Reshaping a Minibinder Against Coactosin-Like Protein

An arginine, long and positively charged, stands among small and hydrophobic side chains on a helix of coactosin-like protein from Plakobranchidae. That helix and the nearby N-terminus formed the main site for an 82-residue minibinder.

Target sequence: MPTTVDKDAISPLYEAVRDDGNELTWLTVRRDGGDLVVDSSGTEYDEFLACLKEDECRFGYVRVTTGDEMSKRAKFAFITWSAPSAGALKRAQLSVDKTALKNVIKSFAVELLTDDKADLSLENVSALVRKAGGANYGTG

Starting binder sequence: QSYYLLKNMSDEDLYEALYYLIEALEEYADESKKDKEMREKLKKMAEKIKKAIKNNEQERYVELVIEAVRLLIEYLRKKENQ

In silico complex, binder last:
Amino acid sequence: MPTTVDKDAISPLYEAVRDDGNELTWLTVRRDGGDLVVDSSGTEYDEFLACLKEDECRFGYVRVTTGDEMSKRAKFAFITWSAPSAGALKRAQLSVDKTALKNVIKSFAVELLTDDKADLSLENVSALVRKAGGANYGTG
Amino acid sequence: QSYYLLKNMSDEDLYEALYYLIEALEEYADESKKDKEMREKLKKMAEKIKKAIKNNEQERYVELVIEAVRLLIEYLRKKENQ
């Protein structure tokens, strides 16, 4: 069961989302055959949510700005979308694929696995990031 | 490659994968009414995983993920050829 990661495409987008000078705030990743590949990227959180389809699993990496007006900080969330209409084998594969992707997307404050878009409201994700206090859940 | 990657999984991610694999194995066993041999293989694999989890045999989890996935791929290939 090999999983390869298209790091030549994913790594530059990951770095762009982390870059304070770049307008990108999110990227998504999907499985294509045996590979994890870029699905989409953008600047608006609602567009990120629109990428999460009921029958297609995805990973997301999102930039969230927290703090008050004088000390705003960018924090990052690693999101696993376990699509509610996807079959159990695909959901198991998604759980396995996380490890492969985390070798490329190494730095984030929180990780969230969900099958319900209500869990992914910007308010909820921001609260999770703030509560984590800068903890690093990546393996790097 | 796959084996090495699976060995680096966190315990929580590995347990999660095993949980979904049990569900898939049982679902496909129910679909395999006419193929009694495949149905038994799927059921046995699901029970093997359940037993390992119950007995906390964590050292076997990676091996079990690999075995279960190979069996599910075998099932899907057979289904496509019918």

All structures and outcomes here were computed, with a structure prediction model judging each variant in place of an assay. Each step was made on, and compared with, the best design so far, called the current lead.

The opening step combined Tyr20Asn, in the binder's second helix, with Ile73Tyr, in its fourth. Predicted affinity went up. Tyr20 had rested against target Arg91 and Ala92; asparagine kept that position and hydrogen-bonded to Arg91. Ile73 had no lasting contact, whereas the longer tyrosine reached target Met1 and Leu89. Binder Glu23 also gained a salt bridge to Arg91, while some polar contacts elsewhere were lost. This step could not apportion credit, and both substitutions entered the current lead.

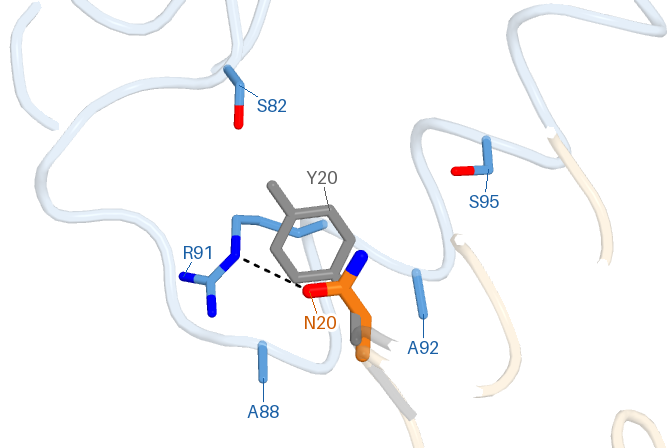
Tyr20Asn near Arg91 and Ala92, with the old side chain gray, the new one orange and target residues blue. The close-ups each come from a single predicted structure, whose polar contacts are dashed; the text counts only contacts that most of the models share.

The outcome of Leu76Val, in the fourth helix, was a large predicted loss of binding. Leucine had only grazed target Leu89, yet the valine variant could not be placed reliably. Valine's shorter reach and weaker helix preference may both have mattered.

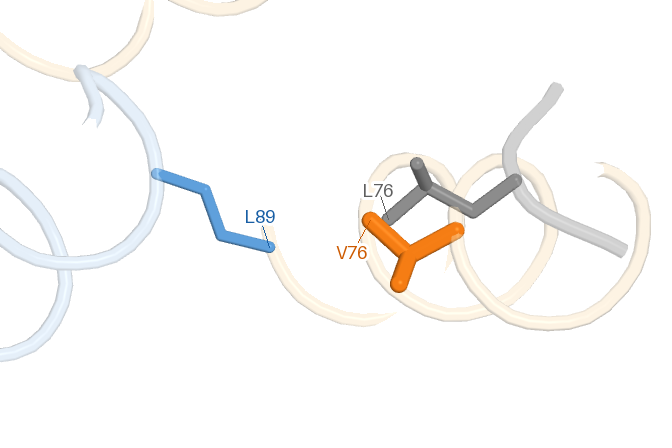
Leu76Val beside target Leu89.

With Glu23Thr and Leu72Phe together, modelled binding deteriorated sharply. Glu23, in the second helix, had touched target Ala88 and paired with Arg91; Leu72, in the fourth, had leaned on Leu89. No dependable complex emerged, and either the lost charge or the added bulk could have been responsible.

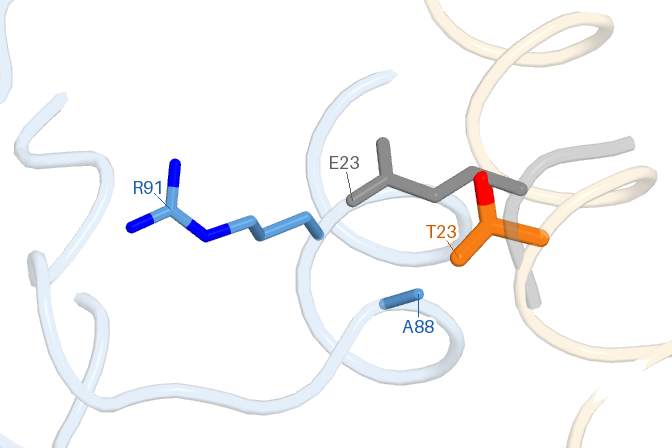
Glu23Thr with target Ala88 and Arg91.

For Asn20Phe, computed affinity was far lower, and the binding geometry became uncertain. Phenylalanine cannot reproduce asparagine's hydrogen bond to target Arg91. Since the starting design had accommodated tyrosine here, missing polarity seemed a likelier cause than ring size alone.

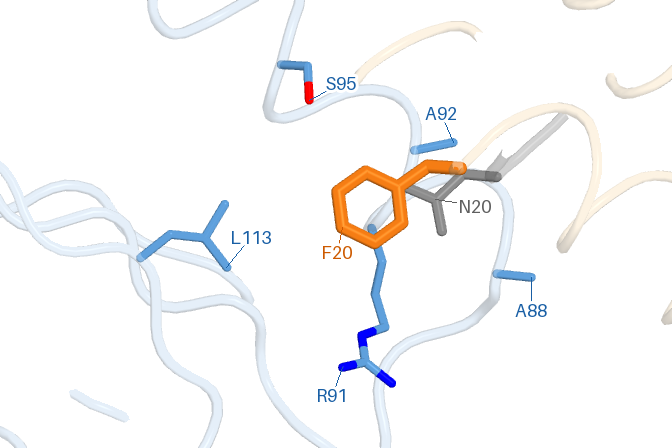
Asn20Phe near target Ala88, Arg91, Ala92 and Ser95.

Predicted affinity for the Tyr73Ile variant went down steeply. Restoring isoleucine removed the ring that had met target Met1 and Leu89, and left no reliable placement. Asn20 alone therefore did not sustain the earlier gain, which needed Tyr73.

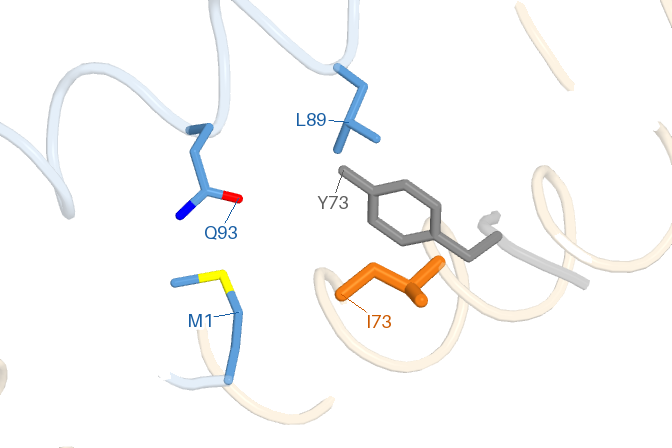
Tyr73Ile with target Met1, Leu89 and Gln93.

The outcome of Leu6Ala, in the first helix, was a predicted loss of binding. Leucine had covered target Val96, which alanine did not reach. Binder Met9 also lost Ser95 and Val96, and Asn20 switched its hydrogen bond from Arg91 to Ser95. Added salt bridges to target Lys98 and Lys102 apparently could not compensate.

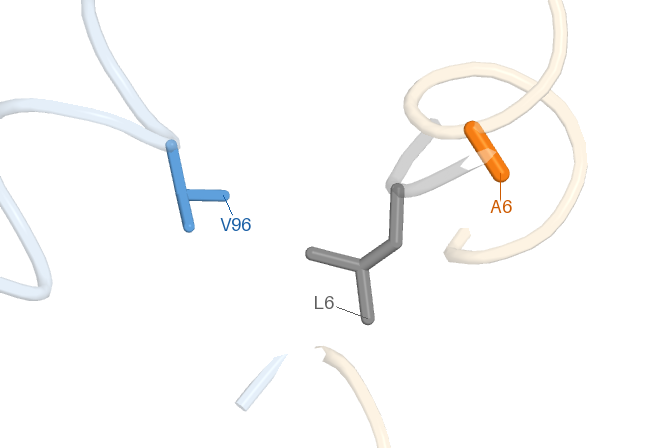
Leu6Ala beside target Val96.

With Glu23Gly, modelled binding deteriorated greatly and no trustworthy complex formed. Glycine has no side chain to touch target Ala88 or pair with Arg91, and it also tends to destabilize helices, so both interface and scaffold may have suffered.

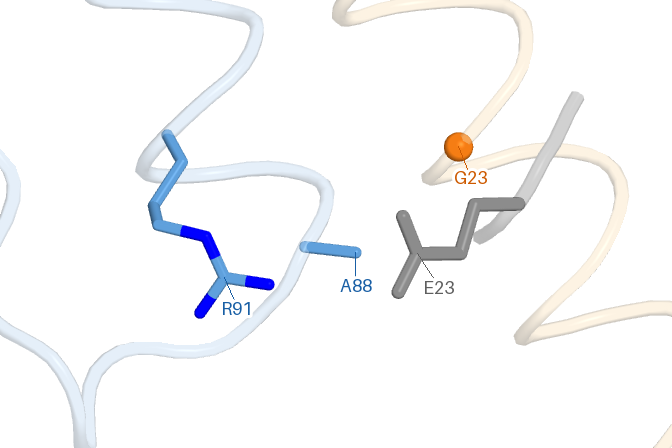
Glu23Gly with target Ala88 and Arg91.

For Gln1Ser, at the binder's N-terminus, computed affinity was similar. Glutamine had only brushed target Thr3 and serine made no persistent contact, so little seemed to be at stake. The current lead kept Gln1.

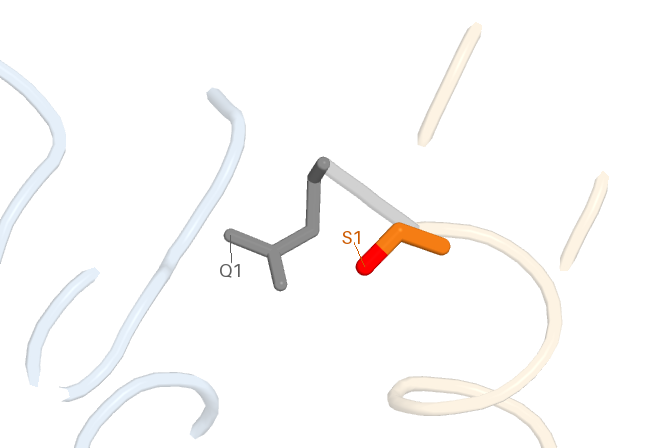
Gln1Ser, with the old binder laid onto the new pose and no target residue close enough to draw.

Predicted affinity for the variant combining Gln1His and Leu6Val went down, and its placement was unreliable. Gln1 had been marginal, whereas Leu6 had covered target Val96. Shortening Leu6 was the likelier cause, given the alanine result, but the pair was not separated.

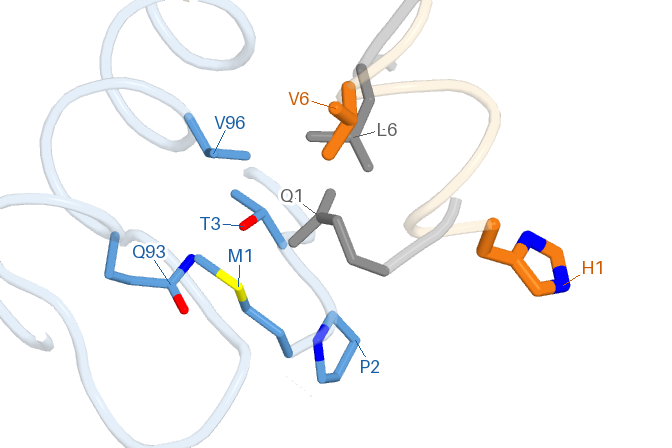
Gln1His and Leu6Val, laid onto the earlier design's pose, near target Met1, Pro2, Thr3 and Val96.

The outcome of Leu72Gly was a predicted gain in binding. Leucine had pressed against target Leu89, which glycine scarcely met. However, binder Tyr28 now contacted Leu89, and Tyr73 hydrogen-bonded to target Gln93. Removing bulk may have let these neighbors settle closer, despite glycine's usual cost in a helix. Gly72 joined the current lead.

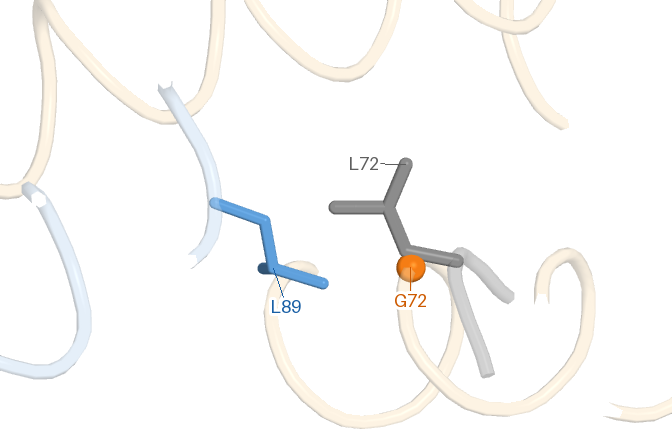
Leu72Gly beside target Leu89.

With Ala17Gln and Leu76Tyr together, modelled binding deteriorated severely. Ala17, in the second helix, had lightly touched target Ala92 and Ser95, while Leu76 now lay against Leu89. Both replacements were larger and either might have crowded the interface, but no reliable structure was available to show which.

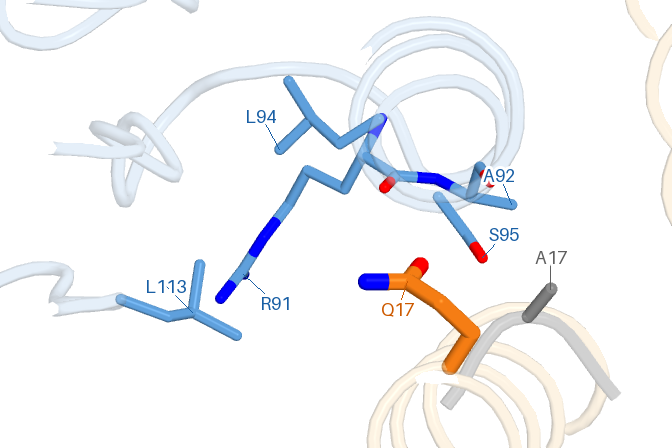
Ala17Gln near target Arg91, Ala92 and Ser95.

For Glu23Lys, computed affinity was much lower, with no convincing arrangement of the partners. A positive charge replaced the acid that had paired with target Arg91. Threonine (in a pair), glycine and lysine had all accompanied large losses here, suggesting that the salt bridge mattered.

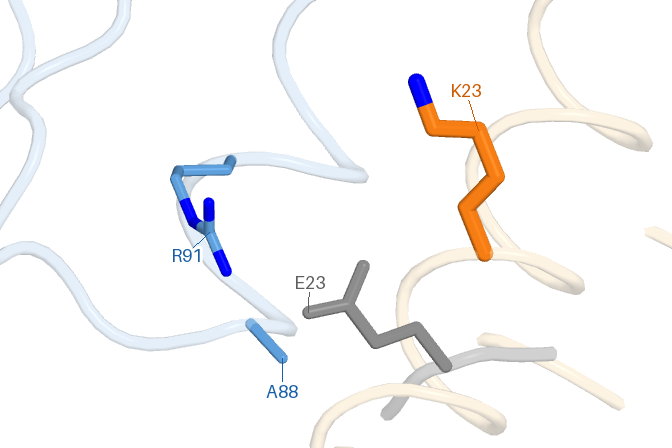
Glu23Lys with target Ala88 and Arg91.

Predicted affinity for the Tyr73Trp variant went up. Like tyrosine, tryptophan contacted target Met1 and Leu89 and hydrogen-bonded to Gln93. The unchanged partners did not explain the gain, though the broader indole ring may have covered them more fully. Trp73 was carried forward.

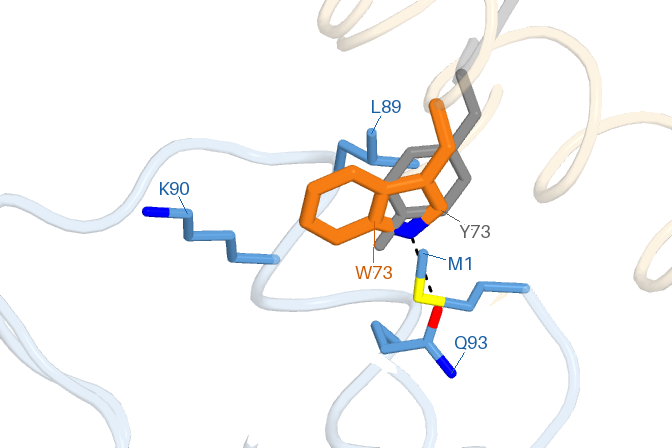
Tyr73Trp with target Met1, Leu89, Lys90 and Gln93.

The outcome of Ser2Asp, in the binder's N-terminal loop, was a large predicted loss of binding. Serine had no stable contact in the current lead, and the aspartate variant could not be positioned with confidence. The contacts offered no explanation.

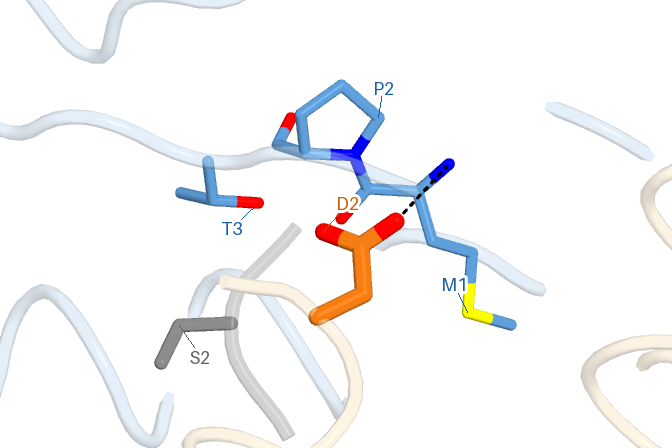
Ser2Asp near target Met1, Pro2 and Thr3.

With Met9Phe and Ala17Ile together, modelled binding deteriorated markedly and the complex became uncertain. Flexible Met9, in the loop after the first helix, had lain across target Ser95, Val96 and Thr99, while Ala17 skimmed Ala92 and Ser95. A rigid ring or a branched side chain could each have fitted poorly.

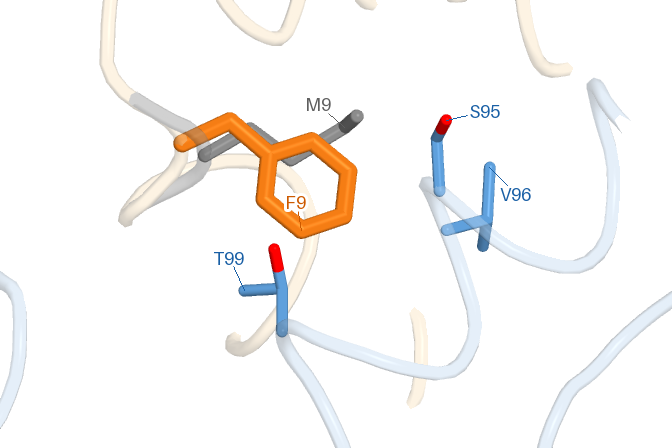
Met9Phe, laid onto the earlier design's pose, with target Ser95, Val96 and Thr99.

For Val69Leu, in the fourth helix, computed affinity was higher. Valine had touched target Met1; leucine instead reached Ala92, Gln93 and Val96. Its extra length probably filled hydrophobic space along the target helix, and leucine also suits a helix better. The current lead took on Leu69.

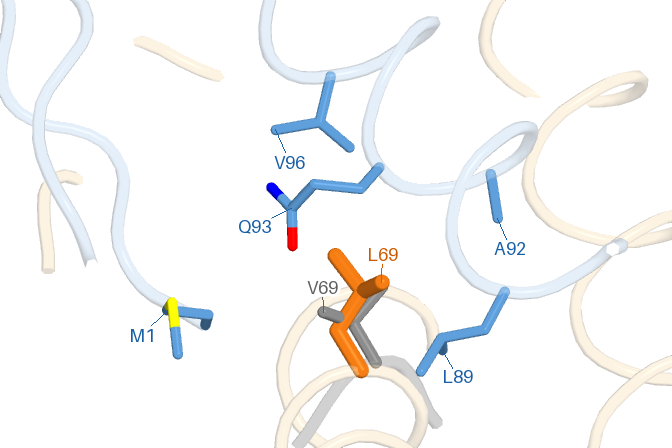
Val69Leu with target Met1, Ala92, Gln93 and Val96.

Predicted affinity for the Ala17Tyr variant went down sharply. Where alanine had made only light contact, tyrosine spread over target Ala92, Leu94, Ser95 and Lys98, hydrogen-bonding to the lysine. Yet binder Asn20 and Glu23 lost their polar links to Arg91, and Met9 lost Val96. The ring seemed to gain its contacts by displacing more valuable ones.

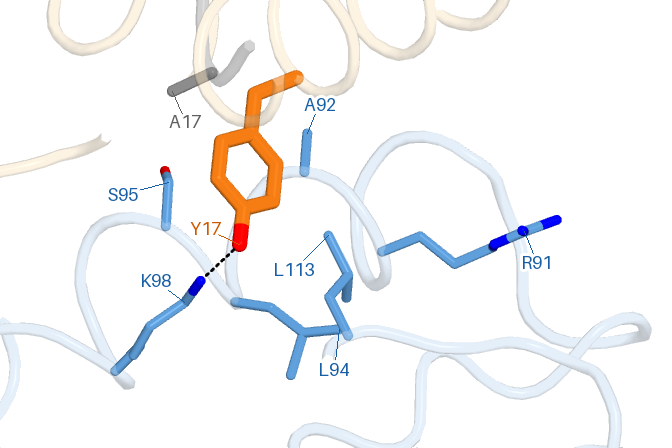
Ala17Tyr near target Ala92, Leu94, Ser95 and Lys98.

The outcome of Trp73Tyr was a large predicted loss of binding, with no dependable placement. Tryptophan had by now contacted target Lys90 as well as Met1 and Leu89, while hydrogen-bonding to Gln93. Tyrosine had served earlier, so the arrangement with Leu69 may have relied more on the larger ring.

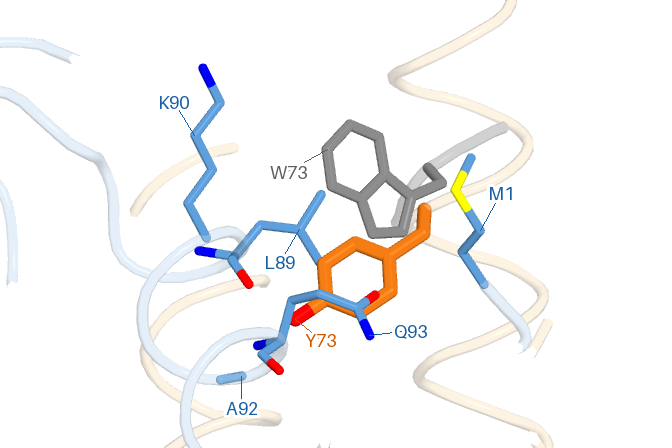
Trp73Tyr, laid onto the earlier design's pose, with target Met1, Leu89, Lys90 and Gln93.

The best design overall carried Tyr20Asn, Val69Leu, Leu72Gly and Ile73Trp. Its predicted binding was far better than that of the starting design, and its interface was modelled with confidence.

Final binder sequence: QSYYLLKNMSDEDLYEALYNLIEALEEYADESKKDKEMREKLKKMAEKIKKAIKNNEQERYVELVIEALRLGWEYLRKKENQ

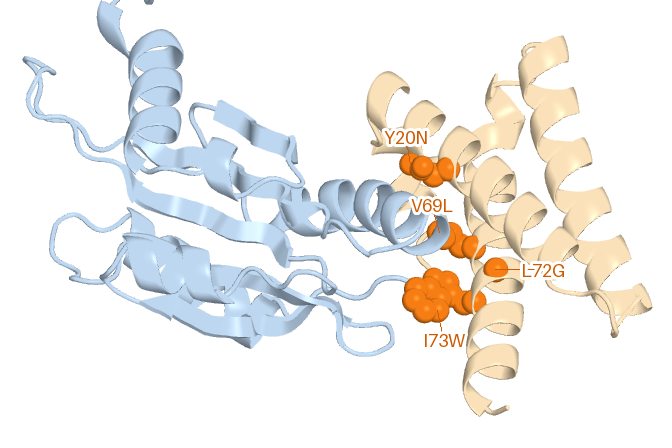
The final complex, with the target pale blue, the binder pale orange and side chains that differ from the start as orange spheres.

Against this target, the predictions favored polar partners for Arg91: a hydrogen-bonding asparagine at binder position 20 and a negatively charged glutamate at 23. They also favored hydrophobic cover on either side. Binder Trp73, Leu76 and Tyr28 gathered around target Leu89, with Trp73 also bonding to Gln93, while binder Leu6, Met9 and Leu69 covered target Val96. Small residues were preferred at binder positions 17 and 72.

The predictions argued against shortening Leu6 or Leu76, shrinking Trp73, removing the acid at 23, placing phenylalanine at 20 and, for unclear reasons, putting aspartate at 2. They also disfavored bulk at 17, where new contacts came at the expense of the links to Arg91.